The starting design, a 93-residue minibinder, lay against PqqD, a protein of pyrroloquinoline quinone biosynthesis. Its two helices covered hydrophobic side chains on the target's strands, its third strand paired with an extended target loop, and the loop before that strand reached a target helix. Nothing was measured in a laboratory: every structure and outcome was computed.

Target sequence: MEELNTRLAQCYKKDDQLVSREIAGELILVPIRAHANELDSIFTLNETGAWIWEQLDGEKSLAEICSGLVSEFEVNTETAEQDLLEIIQNLEAIQAVVKV

Starting binder: SDFRVPLGVNPEDLVNLLLSDLSDEEVERRLYRMLRNFSLEEARRIIEEARRNGYRVEIEPVRDGDDELLRVRIYPPNGSFGLYQYFFYVRIQ

Backbone model:
């Protein structure tokens, strides 16, 4: 299992096989998979999640994003780290992001 | 996860809608109509199955003109706040 510091040093970028659109303050994410006959999932991100999503440029580390999250939303560091890692894990599981 | 919801949505139609030049309000209205393919009985069964599989379910009443609807949001078992896996609507009147 990776250490926390090693995980936070990682950089992620958005996958290009997704369509996204912000509607009423929520970001809607839809996978574009060639072999899907019908969608089995439509994902959305709230304001905080959408902010994180916009930071995933392949250049910023998760540590840098976490620092921004703490300052932007006035949450404590431990909560920010836990939430960020959880969101990244979930986005990775649906192939919305790719580790760089 | 083993839990799935067959939304009954044509992926090409949904992608085209999200990429469209329509206003956000119009896109939301069309999403709403696209995502109400379940009867109340079917929605109840889907919600029960989601909860059995550890998913969190939020249900919100909404209105579209004269239609009264429930918006169902289903979050993954280890989901972070801000990410959910399914949403759909079910007409109650």
């Amino acid at each position: 299992m990776e250490e926390l510091n090693t995980r936070l040093a990682q950089c992620y970028k958005k996958d290009d096989q997704l369509v996204s659109r912000e509607i009423a303050g929520e970001l809607i994410l839809v996978p574009i998979r060639a072999h899907a006959n019908e969608l089995d999932s439509i994902f959305t991100l709230n304001e905080t999640g959408a902010w994180i999503w916009e930071q995933l440029d392949g250049e910023k580390s998760l540590a840098e994003i976490c620092s921004g999250l703490v300052s932007e939303f006035e949450v404590n560091t431990e909560t920010a780290e836990q939430d960020l890692l959880e969101i990244i894990q979930n986005l990775e599981a649906i192939q919305a992001v790719v580790k760089v | 996860s083993d839990f799935r919801v067959p939304l009954g949505v044509n992926p090409e139609d949904l992608v085209n809608l999200l990429l469209s030049d329509l206003s956000d309000e119009e896109v939301e209205r069309r999403l709403y109509r696209m995502l109400r393919n379940f009867s109340l009985e079917e929605a109840r069964r889907i919600i029960e199955e989601a909860r059995r599989n550890g998913y969190r379910v939020e249900i919100e009443p909404v209105r579209d003109g004269d239609d009264e609807l429930l918006r169902v949001r289903i979050y993954p078992p280890n989901g972070s706040f801000g990410l959910y896996q399914y949403f759909f609507y079910v007409r109650i009147q």

Each step edited the parent sequence, meaning the best design up to that point. Residues belong to the binder unless assigned to the target.

## Step 1: Positions 28 and 79

Swapping Glu28 to Arg and Gly79 to Phe strengthened the predicted interaction. In the second helix, Arg28 rested on target Ile23 as glutamate had. Loop residue Gly79 had only grazed the target, whereas Phe79 lay against target Phe43 and Asn90. The added aromatic surface may have helped, although neither swap was tested alone. Both were kept.

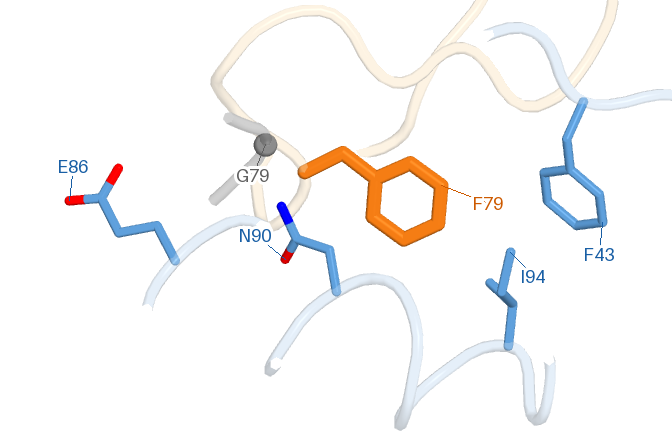
Gly79 to Phe, with the old residue gray, the new orange, and target Phe43, Glu86, Asn90 and Ile94 blue. Dashes in these pictures mark polar contacts in a single prediction; the text follows the consensus of the predictions, so the two can differ.

## Step 2: Positions 7, 85 and 87

With Leu7 to Phe, Gln85 to Asp and Phe87 to Ile, the binder was predicted to bind far less tightly. Phe7 added contact with target Ser41, but the pose shifted. Asp85 lost glutamine's hydrogen bond to that serine, and its backbone paired with target Thr44 instead of Ile42, while Ile87 scarcely reached the target. Disturbed pairing of the third strand was a plausible cause.

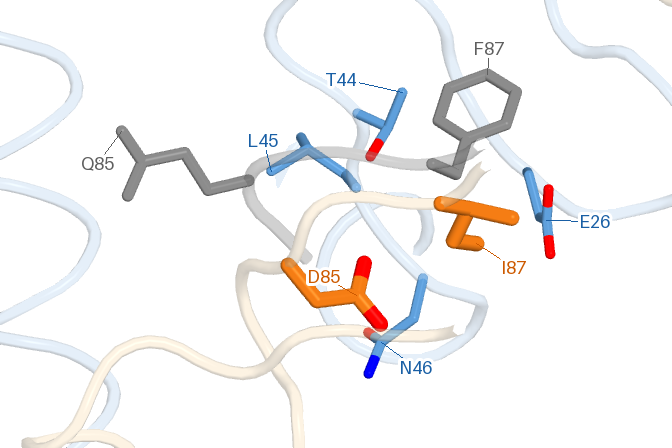
Gln85 to Asp and Phe87 to Ile near target Glu26 and Thr44, with the old binder laid onto the new pose.

## Step 3: Position 7

Edited by Leu7 to Tyr, the binder was expected to bind more strongly. This loop residue kept its contact with target Ile42 and added target Leu39, suggesting that the larger ring spanned the hydrophobic patch better. Nearby, Arg4 gained a salt bridge to target Glu38. Tyr7 was carried forward.

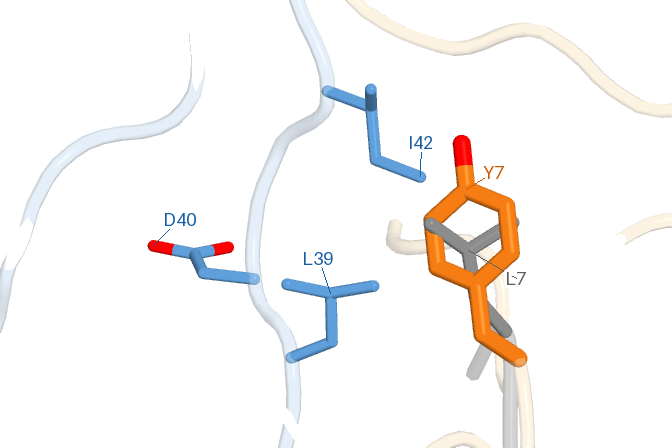
Leu7 to Tyr beside target Leu39, Asp40 and Ile42.

## Step 4: Position 82

The sequence containing Gly82 to Ala bound more tightly in the prediction and became the parent sequence. The backbone hydrogen bond to target Asn46 persisted, and the new methyl group met target Ile87. Alanine may also have stiffened the loop.

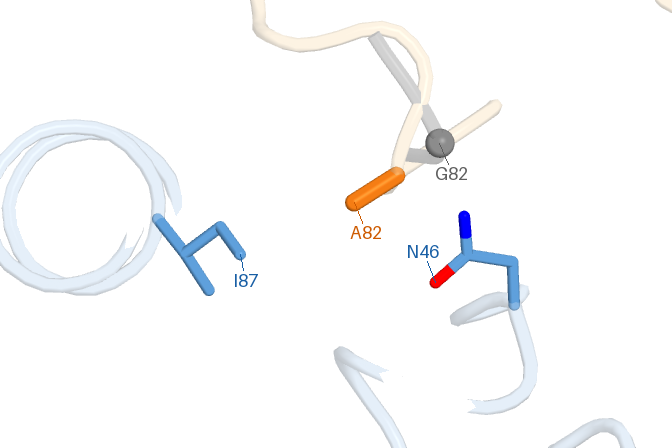
Gly82 to Ala beside target Asn46 and Ile87.

## Step 5: Positions 11, 71 and 87

Pro11 to Arg, Arg71 to Lys and Phe87 to His were together a gain for predicted binding. In the first helix, Arg11 hydrogen-bonded to the target backbone at Pro31 and Ile32. It also made a backbone-to-backbone bond with target Asn37, plausibly through the amide hydrogen that proline lacks. On the second strand, Lys71 formed a new salt bridge to target Glu26, while His87 stayed on target Ile42. All three were retained, their separate contributions unresolved.

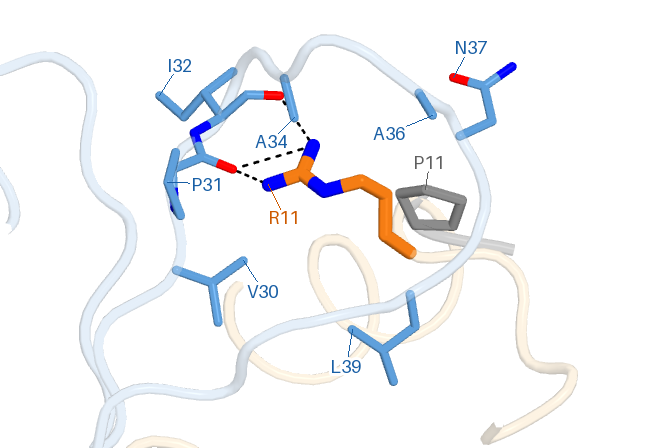
Pro11 to Arg near target Pro31, Ile32, Ala34, Asn37 and Leu39.

## Step 6: Position 85

The Gln85 to Leu variant was modelled as a far worse binder than the parent sequence. Leucine preserved the backbone pairing with target Ile42 and the contact with target Phe43, but its side chain could not hydrogen-bond to target Ser41. This single swap suggested that the polar contact mattered.

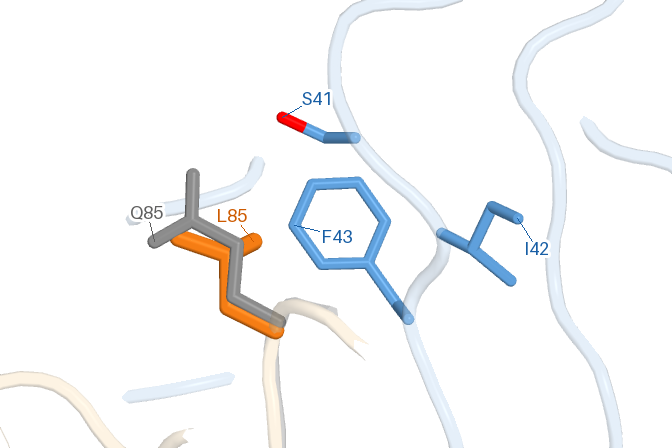
Gln85 to Leu beside target Ser41, Ile42 and Phe43.

## Step 7: Positions 10 and 73

Swapping Asn10 to Tyr and Arg73 to His greatly weakened the predicted interaction. Tyr10 reached from its loop to target Ile32, but the second strand lost Arg73's salt bridge to target Glu26, and the binder moved. Either the lost charge or the added bulk could have been responsible.

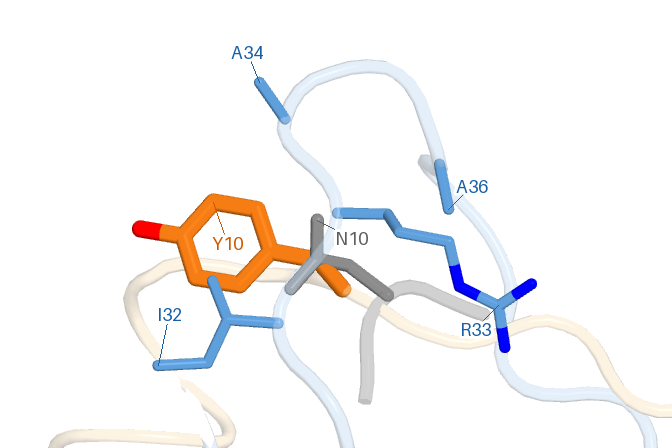
Asn10 to Tyr near target Ile32, Arg33 and Ala34, with the old binder laid onto the new pose.

## Step 8: Position 14

With Leu14 to Arg, the modelled binder held the target far less tightly. Leucine had sat in the first helix against target Leu39 and Ile42, whereas arginine found no lasting partner. The pose changed, and Tyr7 left the same patch, which probably could not accommodate a buried charge.

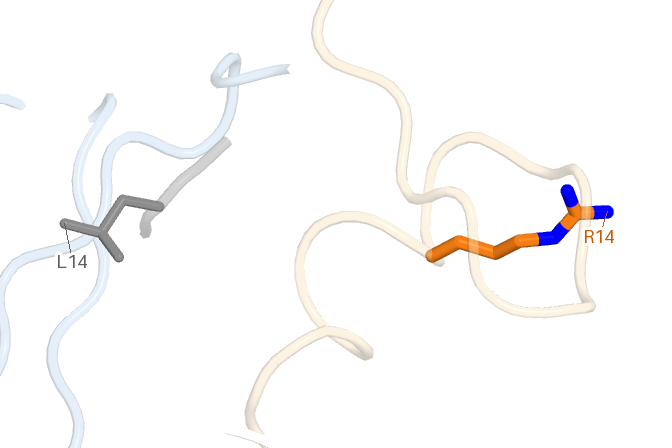
Leu14 to Arg, with the old binder laid onto the new pose.

## Step 9: Positions 24 and 83

After Asp24 to Arg and Leu83 to Trp, the binder was expected to bind much less strongly. The second helix lost its salt bridge to target Arg21 and now carried a like charge there. In the loop, Trp83 retained target Phe43, Leu45 and Asn90 but lost Thr44. Charge reversal was a likely cause, though tryptophan's bulk could not be excluded.

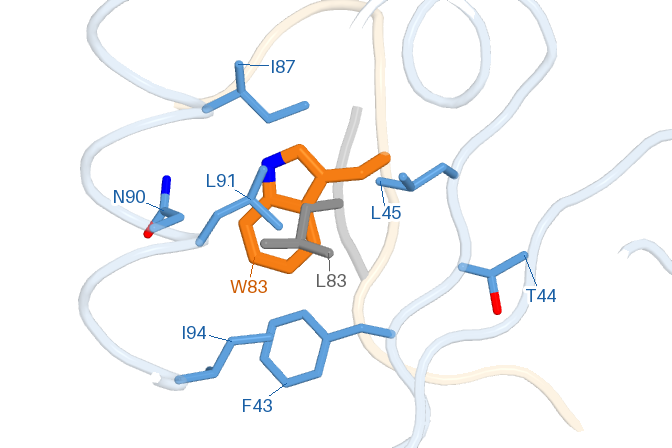
Leu83 to Trp among target Phe43, Thr44, Leu45 and Asn90.

## Step 10: Position 84

The sequence containing Tyr84 to Ser bound with essentially unchanged predicted tightness. Serine gave up the contacts with target Glu26, but kept the strand's backbone pairing with target Thr44 and added another hydrogen bond to it. The ring therefore seemed dispensable, although the parent sequence kept it.

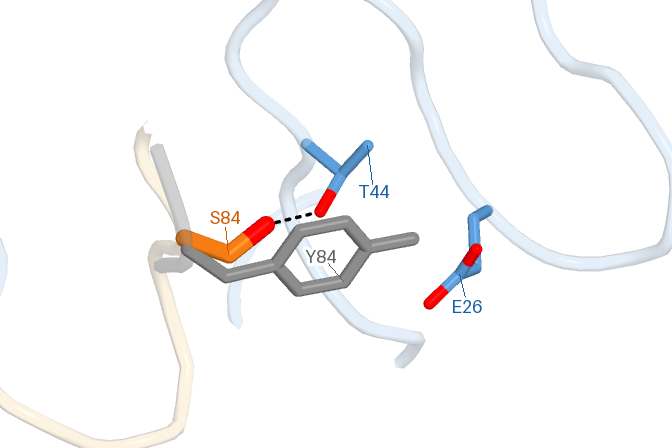
Tyr84 to Ser beside target Glu26 and Thr44.

## Step 11: Positions 10, 11 and 82

Asn10 to Ser, Arg11 to Val and Ala82 to Lys were jointly about neutral for predicted binding. Ser10 remained peripheral. Val11 kept the backbone bond to target Asn37 but lost those to target Pro31 and Ile32, while Lys82 gained broader packing and a salt bridge to target Asp83. Gains and losses may have cancelled, and none of the swaps was adopted.

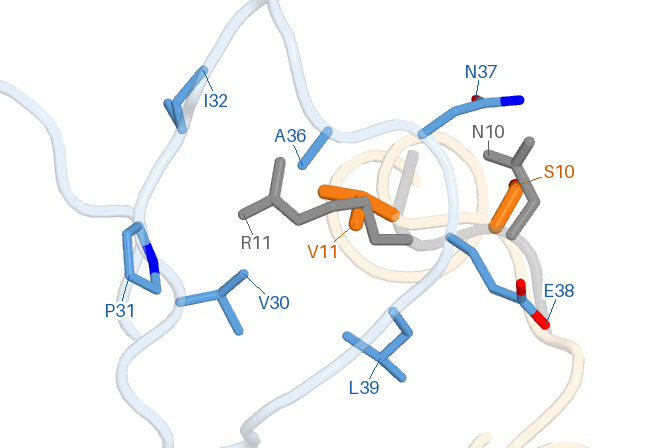
Arg11 to Val and Asn10 to Ser near target Pro31, Ile32, Asn37 and Leu39.

## Step 12: Positions 20 and 32

The variant with Ser20 to Phe and Tyr32 to Phe was computed to be a much poorer binder than the parent sequence. Loop residue 20 kept its backbone bond to target Arg21, and helical Tyr32 had only brushed target Ala24. These local contacts did not explain the drop, although Tyr7, Val9 and Leu14 all lost packing against target Leu39.

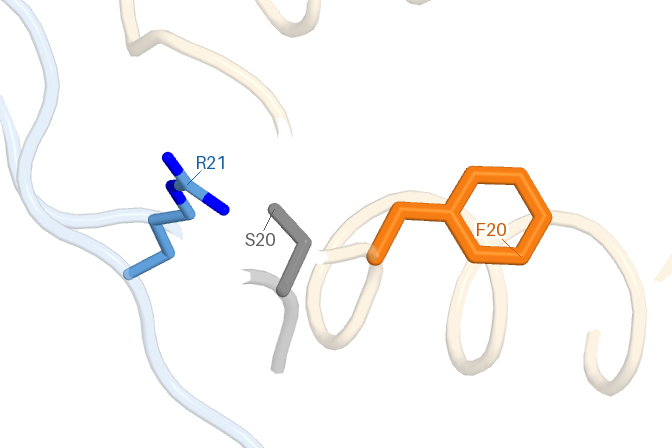
Ser20 to Phe beside target Arg21.

## Step 13: Positions 7, 22 and 85

Swapping Tyr7 to Phe, Leu22 to Val and Gln85 to Arg sharply weakened the predicted interaction. Val22 preserved the backbone bond to target Arg21, but Phe7 lost target Leu39 and Asp40. Arg85 lacked the hydrogen bond to target Ser41, as aspartate and leucine had, again implicating that bond without isolating it.

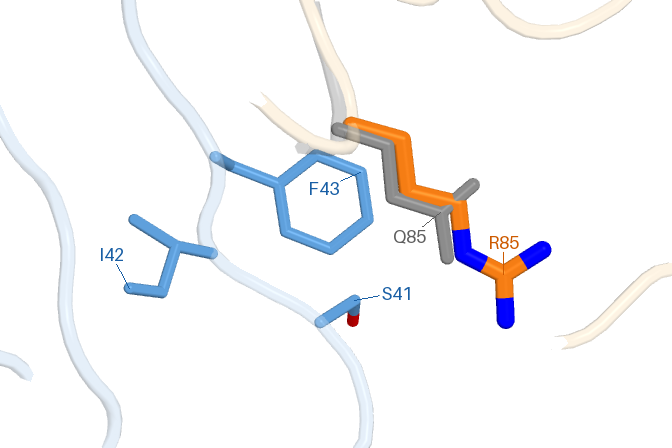
Gln85 to Arg beside target Ser41, Ile42 and Phe43.

## Step 14: Position 81

With Phe81 to Tyr, the binder was predicted to bind about as tightly. Both rings merely skimmed target Asn46, so the added hydroxyl presumably had little to engage from this loop. The parent sequence stood.

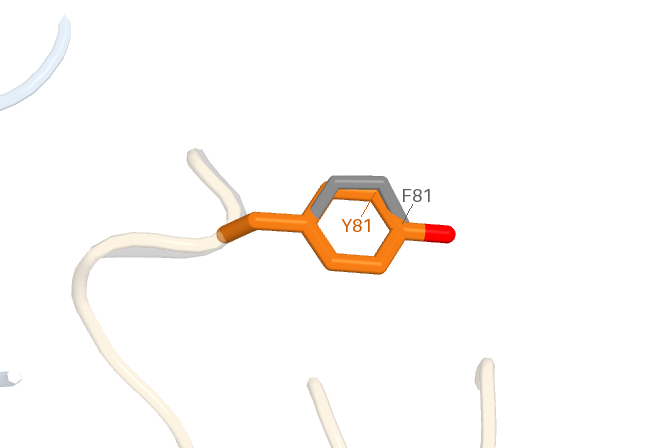
Phe81 to Tyr on the binder.

## Step 15: Position 18

Edited by Leu18 to Tyr, the binder was expected to bind far less strongly. Leucine in the first helix had nestled among target Val19, Arg21, Ile28 and Val30. Tyrosine touched target Ser20 but lost both valines, suggesting that its long, polar-tipped ring fitted this hydrophobic site poorly.

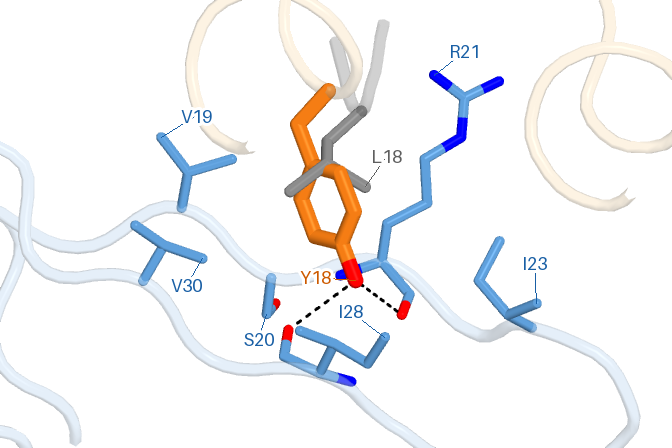
Leu18 to Tyr among target Val19, Ser20, Arg21, Ile28 and Val30.

## Step 16: Positions 19, 71 and 87

The sequence containing Leu19 to His, Lys71 to Leu and His87 to Lys bound far more loosely in the prediction. His19 still met target Val19. The salt bridge to target Glu26 passed from position 71 to Lys87, which left target Ile42. The relocated charge apparently did not compensate, but no single swap could be blamed.

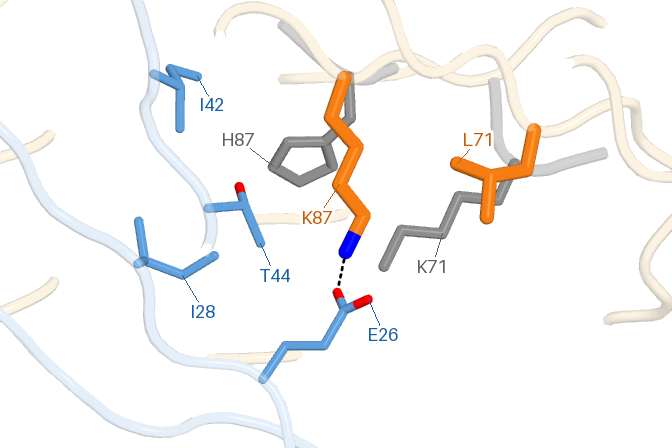
His87 to Lys and Lys71 to Leu near target Glu26, Ile28, Ile42 and Thr44.

## The resulting design

The best design was that of step 5, with far better predicted binding than the start and a confidently modelled interface. It carried Leu7 to Tyr, Pro11 to Arg, Glu28 to Arg, Arg71 to Lys, Gly79 to Phe, Gly82 to Ala and Phe87 to His.

Final binder: SDFRVPYGVNREDLVNLLLSDLSDEEVRRRLYRMLRNFSLEEARRIIEEARRNGYRVEIEPVRDGDDELLKVRIYPPNFSFALYQYHFYVRIQ

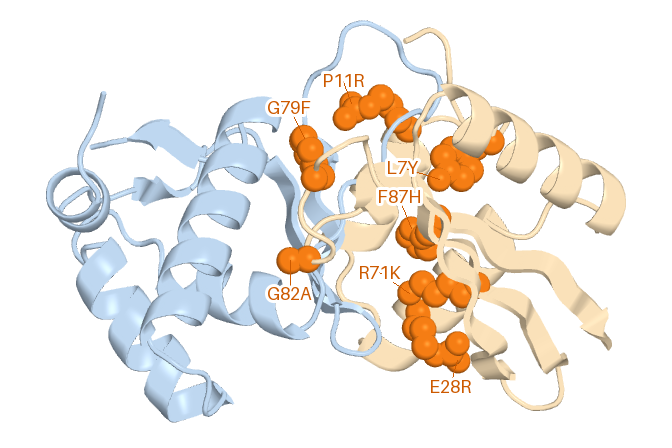
The final complex, with the target pale blue, the binder pale orange and the changed side chains as orange spheres.

The predictions favored close hydrophobic coverage of the target, with Tyr7 and Leu14 over target Leu39 and Ile42, and Leu18 among target Val19, Ile28 and Val30. Against the target helix they preferred alanine to glycine at position 82, alongside nonpolar Phe79 and Leu83. The favored polar framework comprised backbone pairing through positions 82, 84 and 85, a glutamine at 85 to reach target Ser41, and complementary charges: Asp24 for target Arg21, and Lys71 and Arg73 for target Glu26. Evidence for those charges came only from combined swaps.

Tyrosine at 81 and serine at 84 were tolerated. The predictions argued against a positive charge at 14, a bulky polar ring at 18 and replacing Gln85, and, less certainly, against removing the salt bridges to target Arg21 and Glu26.